Sequence edits in a minibinder against an Austropuccinia psidii RNase H-like domain protein

The target was the reverse transcriptase RNase H-like domain-containing protein from Austropuccinia psidii MF-1.

Target sequence: MKLERIQAYEKIRYALTNAPLLLIPDWKLPFRLYIDACGEGLGAALHQVKIVKDKPYEGPICFISRQIKPTEARYGASQMECLCLVWALEKLHYYLDGSVFEVITDCHAVKSLLNMKTPNRHMLRW

Starting binder sequence: NPPGLGLTKKDVKEFLAVAKDLGYKTSLEYVPNEDSDDGNLLDVYTISIPTRKDEDEGLEYFIDIIFVVDKDKVIDVIIEPDVKPLN

Backbone model:
């Protein structure tokens, strides 16, 4: 708890004083959606890989996080990762709706859910 | 690691003070808590960090840091780009 708060505090203070480099989305390129959940919160990062002078450069576009609700505290790890995906898709639909993207996760339950929920997203990757 | 875990309203006010010292625009909105029926309001703080101007397009670009605060706890954090017309 205290260590996580200190780390979160330092991340925000760093962003204020150094302004993180965020990519401007290129709507012709695929997105990468990183998800990560823990017992206290949900997180996601949206990235793209851009080719500049024949070299790939991957960078973030945005970051989101949410504290879990009391009703959600009873979920297991796989359920929490699935919740994280659903939440991230809803929050980031401005970027992802109608776009090609892949979800980066090591949770097998999330990968199975995506195969069931997005059958028409032909270039979706894990 | 999700950003903003464990932050408090006090932490957000410190961030706002730093943002103001750096000349960044800050705002506060009160938003109904859709997960509550008791009329509880969420405090939504935004810090807008200017990153660049595009004079040719008449646009200014920002990074917004948004904190959603329920009572004394930060329950959501969003860090995202924003663009506005130059005025």
């Amino acid at each position: 708890m205290k260590l996580e708060r200190i780390q979160a505090y330092e991340k925000i203070r760093y962003a204020l004083t150094n302004a993180p480099l965020l990519l401007i989305p290129d709507w012709k390129l695929p997105f990468r959606l990183y998800i990560d959940a823990c017992g206290e919160g949900l997180g996601a990062a949206l990235h793209q890989v851009k080719i500049v002078k024949d070299k790939p450069y991957e960078g973030p576009i945005c970051f989101i996080s949410r504290q879990i609700k009391p009703t959600e505290a009873r979920y297991g790890a796989s359920q929490m990762e699935c919740l994280c995906l659903v939440w991230a898709l809803e929050k980031l639909h401005y970027y992802l709706d109608g776009s090609v993207f892949e979800v980066i996760t090591d949770c097998h339950a999330v990968k199975s859910l995506l195969n069931m929920k997005t059958p028409n997203r032909h270039m979706l990757r894990w | 690691n999700p950003p903003g875990l464990g932050l408090t309203k006090k932490d957000v006010k410190e961030f706002l003070a730093v943002a103001k010292d750096l000349g960044y625009k800050t705002s506060l909105e009160y938003v109904p808590n859709e997960d509550s029926d008791d009329g509880n309001l969420l405090d939504v703080y935004t810090i807008s960090i200017p990153t660049r101007k595009d004079e040719d397009e008449g646009l200014e670009y920002f990074i917004d840091i948004i904190f959603v605060v329920d009572k004394d706890k930060v329950i959501d954090v969003i860090i995202e780009p924003d663009v506005k017309p130059l005025n």

All structures and effects reported here were computed by a prediction model, and none was measured.

The first design, N1S/P2T, was expected to leave affinity essentially unchanged. Both edits lay in the binder's N-terminal loop. Neither this design nor the starting sequence could be placed on the target with confidence, so there were no reliable contacts to compare. The starting sequence remained the incumbent, the best design so far.

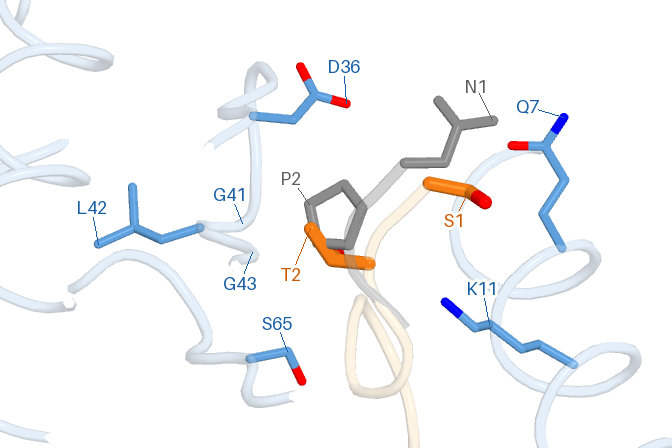
Binder edits N1S/P2T with target D36, L42, G43 and S65, showing old side chains in gray, new ones in orange and target residues in blue. Throughout, dashed lines are the polar contacts of just the one model drawn; the description keeps to bonds found in a majority of the models.

D11E, in the binder's first helix, gave a poorer predicted binder and was dropped. It lengthened an acidic side chain by one methylene group. The binding mode was uncertain both before and after, so contacts could not explain the difference.

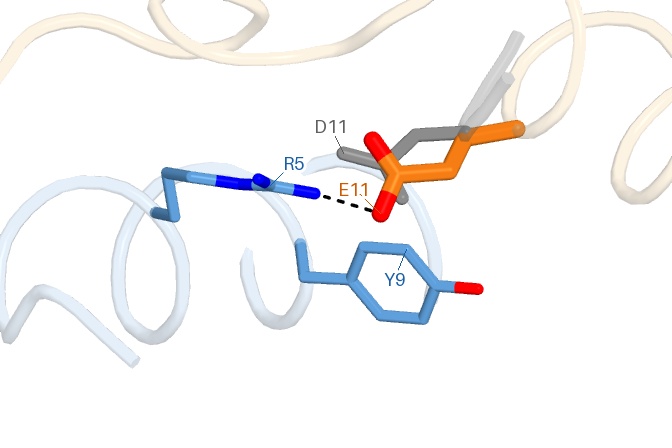
Binder edit D11E with target R5 and Y9.

D76E, in the binder's fourth strand, was expected to enhance affinity greatly. The complex now had a well-defined arrangement, in which E76 lay against target R66 and formed a salt bridge with target K91. The charge was unchanged, so the longer reach of glutamate probably let the carboxylate engage this basic patch. This design became the incumbent.

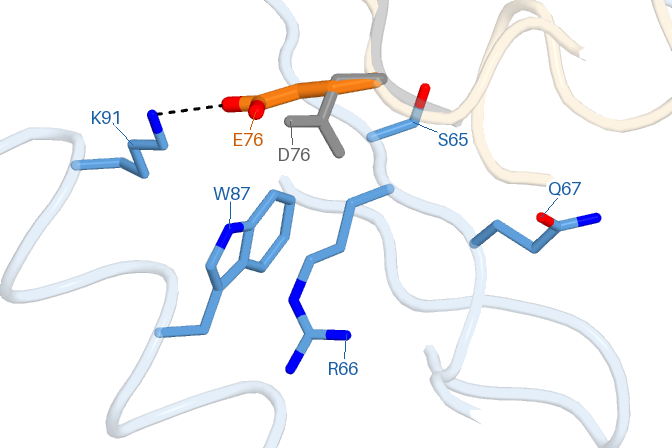
Binder edit D76E with target S65, R66, Q67, W87 and K91.

Added to the new incumbent, D11E was expected to reduce affinity. Binder D11 had formed a salt bridge with target R5 and rested against target Y9, whereas E11 held no consistent contact. Binder E14 also lost its hydrogen bond to target Y9, and binder P3 left target I64 and S65. The shorter acid apparently suited the spacing here, and the edit was rejected.

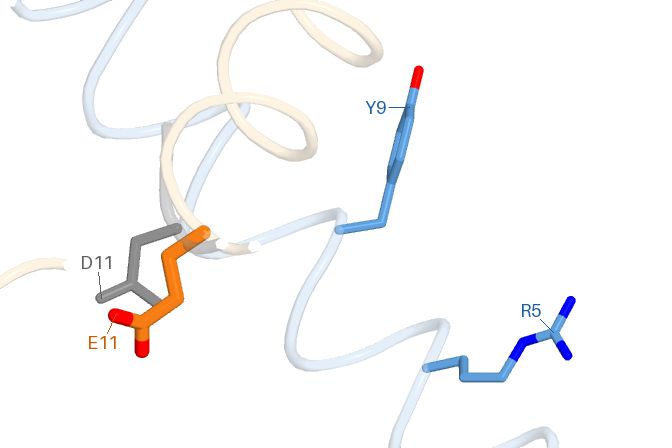
Binder edit D11E with target R5 and Y9.

N1H/I79L was neither a better nor a poorer predicted binder. Binder N1 had only grazed the target, while H1 made a backbone hydrogen bond to target D36. In the fourth strand, L79 kept both the backbone pairing and the packing that I79 had with target F63, as suits a hydrophobic residue of equal size. Binder P3 lost target I64, and binder I49 lost target A19. The incumbent stayed in place.

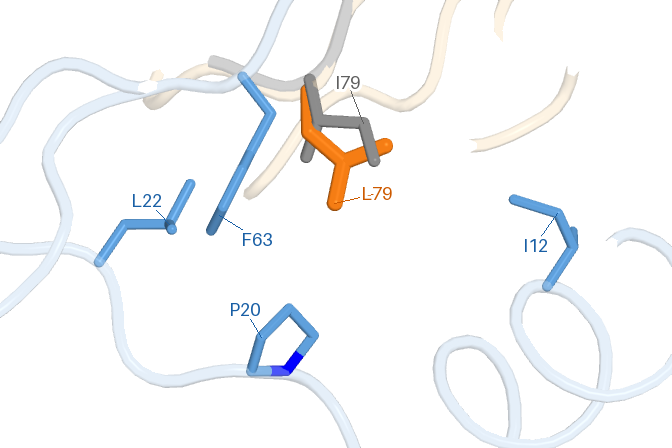
Binder edit I79L with target I12, P20, L22 and F63.

N1S/I79Y was expected to be a weaker binder and was set aside. Binder S1 made a backbone hydrogen bond to target D36, and Y79 kept the interactions with target F63 while also reaching target I12. Binder P2 gained target C38 and G41, and binder P3 lost target I64. These mostly added contacts did not explain the decline, which could not be assigned to either edit.

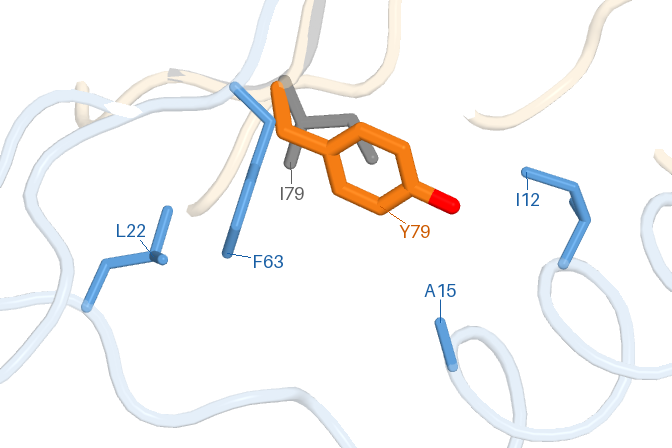
Binder edit I79Y with target I12, A15, L22 and F63.

For D11E/I47L, a large reduction in affinity was expected. In the incumbent, binder D11 engaged target R5 and Y9, and I47, in the second strand, sat against L16 of a target helix. After the edits, the binder could no longer be positioned reliably. D11E had already been unfavorable alone, and replacing a strand-favoring isoleucine may have added to the cost. Neither edit was kept.

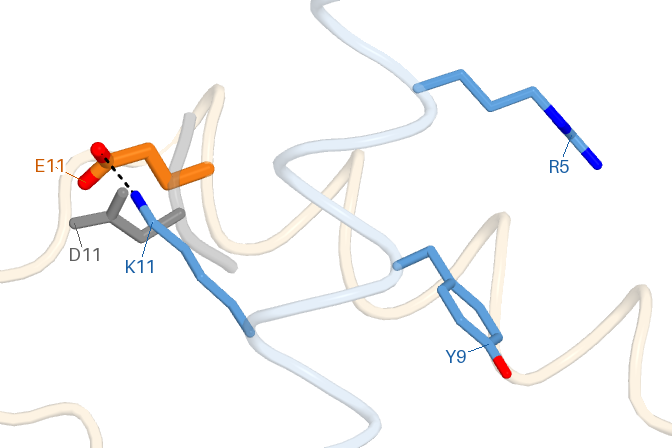
Binder edit D11E with target R5, Y9 and K11.

P2L made no appreciable difference to predicted affinity. Binder P2 had rested on target L42 and G43, and L2 rested on target D36 and G43. The loop appeared to trade one surface contact for another, and the incumbent was retained.

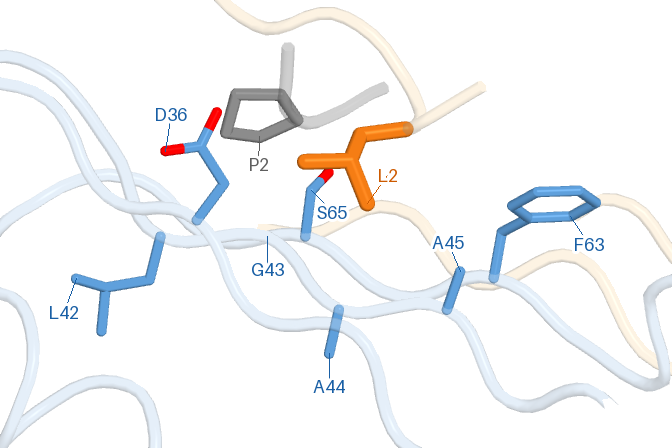
Binder edit P2L with target D36, L42, G43 and S65.

G4N gave a much poorer predicted binder and was discarded. Binder G4, in the same loop, had made only marginal contact with target A8, yet with asparagine the complex had no dependable arrangement. So small a contact did not account for the effect. The loop may have needed glycine's backbone freedom, or lacked room for a side chain.

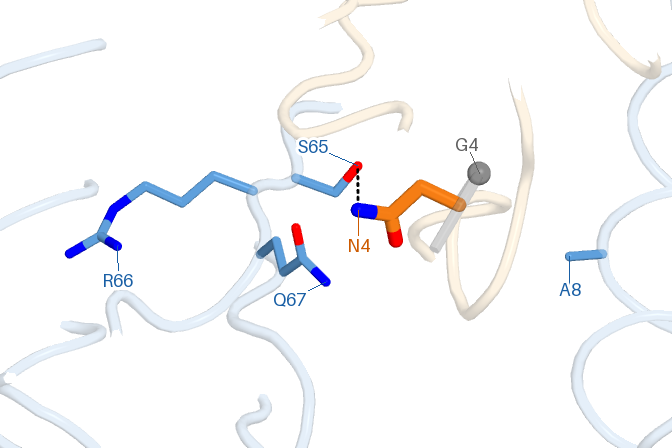
Binder edit G4N with target A8, S65, R66 and Q67.

L5I/P81E was expected to reduce affinity. Binder I5 kept the contacts of L5 with target G41, S65 and R66 and added target E40 and Q67. In the fourth strand, P81 had packed against target I61, whereas E81 only brushed target L22, L23 and I24. Binder P3 also lost target I64. A charge beside these nonpolar residues was a plausible cause, but the edits were not tested separately, and both were dropped.

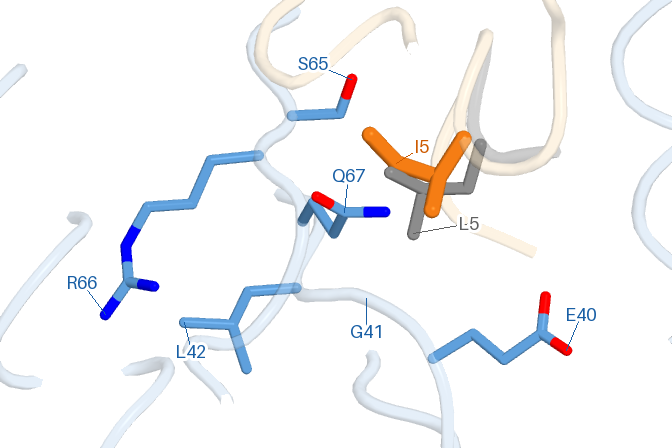
Binder edit L5I with target E40, G41, S65, R66 and Q67.

D11E/I79F was expected to be a far weaker binder. No trustworthy binding mode remained, so neither the salt bridge from binder D11 to target R5 nor the pairing of binder I79 with target F63 could be followed. Because D11E was unfavorable by itself, the share due to phenylalanine was unclear. The incumbent was unchanged.

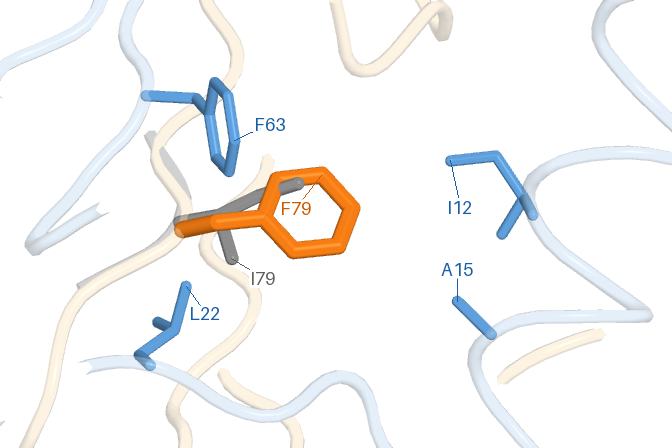
Binder edit I79F with target I12, A15, L22 and F63.

F15R/E80Q gave a much better predicted binder. In the first helix, F15 had covered target Y9, I12, R13 and L16, while R15 touched only target I12. Binder V18 took up contacts with target Y9, I12 and R13, suggesting that the helix had settled differently against the target helix. In the fourth strand, Q80, like E80, barely reached target L22, I61 and C62, and removing a charge near these nonpolar residues may have helped. Binder P2 lost target L42 and G43, and binder P3 lost target I64. The contacts did not fully explain the gain, and neither edit could be credited alone. Both joined D76E in the new incumbent.

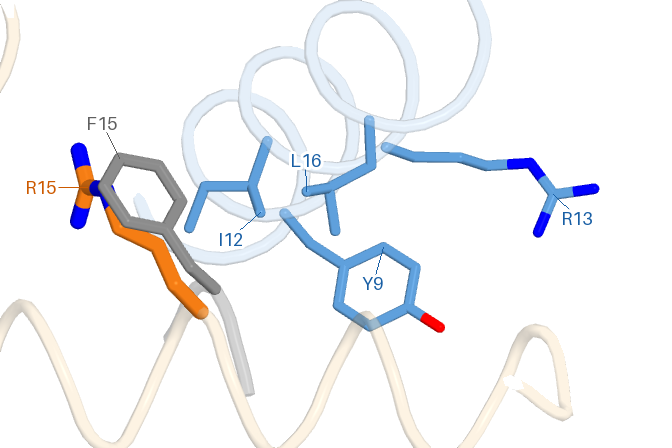
Binder edit F15R with target Y9, I12, R13 and L16.

With K73R, predicted affinity stayed about the same. Neither lysine nor arginine at this position in the binder's fourth strand made a lasting contact with the target, consistent with the neutral result. The edit was not adopted.

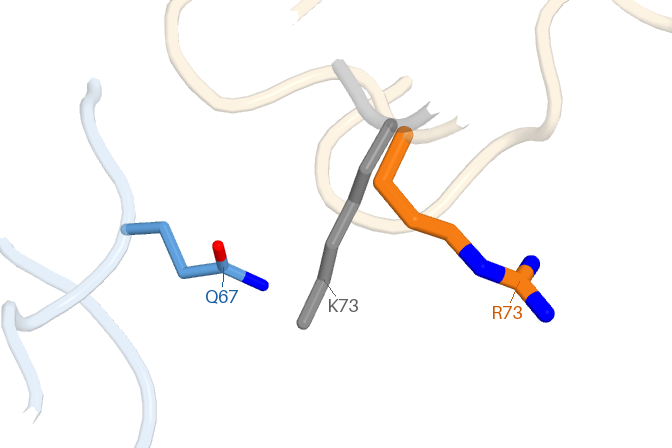
Binder edit K73R with target Q67.

P2L/I79Y was expected to bind about as well as the incumbent, which was retained. Binder L2 lay against target S65 as P2 had, and Y79 preserved the backbone hydrogen bonding and packing with target F63. Binder P81 exchanged target L22 for target I61, one nonpolar partner for another.

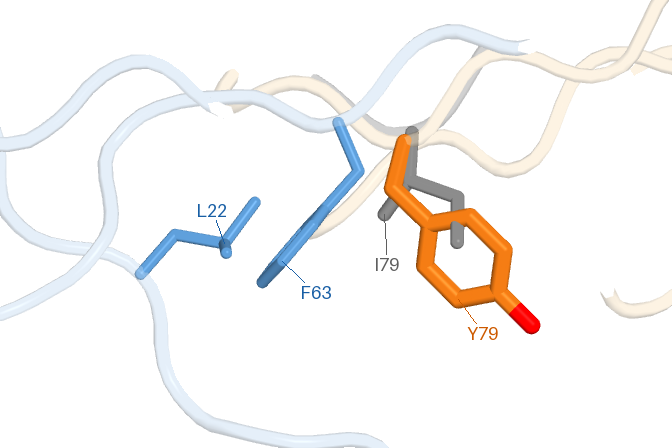
Binder edit I79Y with target L22 and F63.

I79Y alone was expected to have little effect on affinity. Binder Y79 again paired with and packed against target F63, although binder I47 lost target L16 and binder P81 lost target L22. Backbone pairing does not require a particular side chain, which may explain why this incumbent tolerated the ring without benefiting from it. I79 was kept.

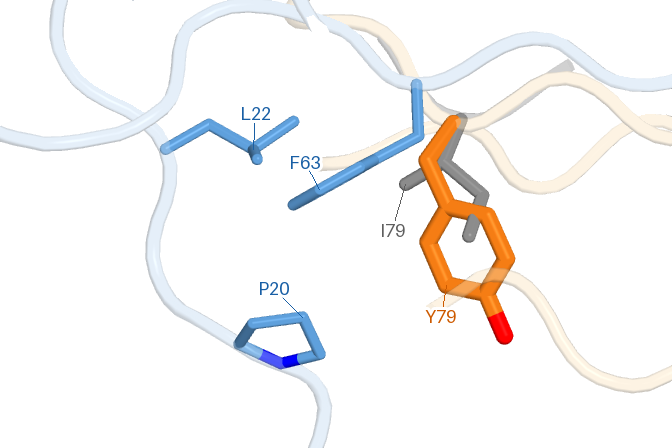
Binder edit I79Y with target P20, L22 and F63.

P3G gave a comparable predicted binder and was not carried forward. Binder P3 had only skimmed target S65, and G3 had no persistent contact. The rigidity of proline seemed dispensable at this loop position.

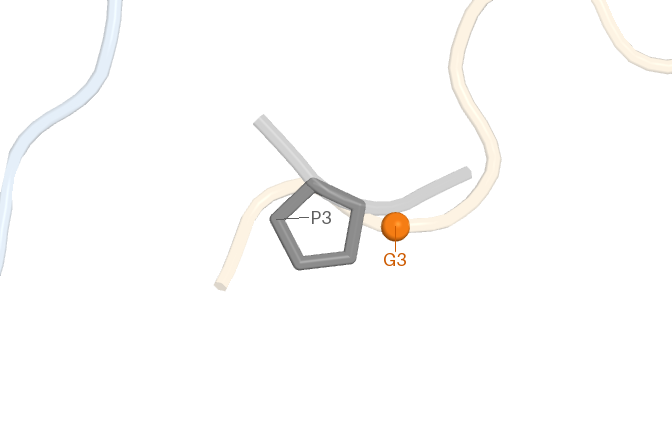
Binder edit P3G, with no target residue close enough to be drawn.

L5E/I63L was expected to be a weaker binder. Binder L5 had packed against target S65 and R66, whereas E5 lay against target E40, bringing like charges together. In the third strand, L63 kept the contact of I63 with target L22 and added target A19 and P20. Binder P3 gained a backbone hydrogen bond to target S65, and binder I47 lost target L16. Repulsion at position 5 was the likeliest explanation, though it was not isolated. Both edits were rejected.

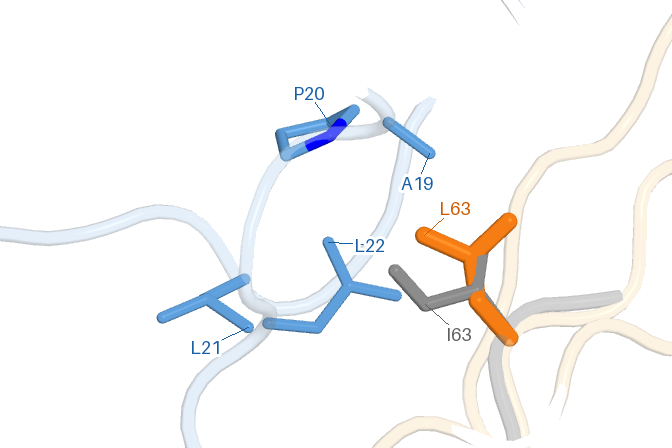
Binder edit I63L with target A19, P20, L21 and L22.

The best design overall was F15R/D76E/E80Q. It was a far better predicted binder than the starting sequence, and its interface was modelled with confidence.

Final binder sequence: NPPGLGLTKKDVKERLAVAKDLGYKTSLEYVPNEDSDDGNLLDVYTISIPTRKDEDEGLEYFIDIIFVVDKDKVIEVIIQPDVKPLN

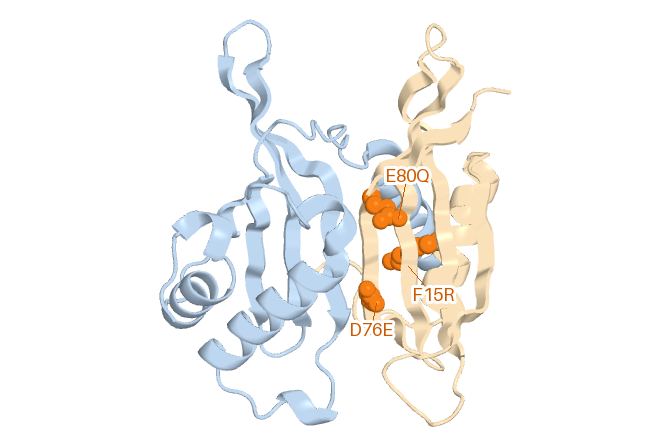
The whole final complex, with the target in pale blue, the binder in pale orange and the side chains that differ from the start as orange spheres.

Against this target, the predictions favored a binder strand paired with the target's own strand, through backbone hydrogen bonds from binder I75, V77 and I79 to target Q67, S65 and F63, respectively. Binder I78 and I79 added nonpolar packing on target I64 and F63. The clearest side-chain preference was at binder position 76, for an acid long enough to reach target K91. Binder D35 supplied another salt bridge, to target K69.

The modelled interface was otherwise largely hydrophobic. Binder V18, L22, I47 and I49 gathered around target L16 and its helix, where binder D21 hydrogen-bonded to target Y9. Binder T51, Y61, I63 and P81 covered the target loop residues L21, L22 and I24. Arginine at binder position 15 and glutamine at 80 were favored as a pair, while positions 2, 3 and 73 tolerated the single edits tried, as did 79 in the final design.

The predictions favored keeping binder G4 and D11, although D11 was not among the final contacts. With less certainty, because those edits came in pairs, they argued against acids at binder position 5, beside target E40, and at 81, beside the nonpolar target loop. Added contacts alone were no reliable sign of higher predicted affinity.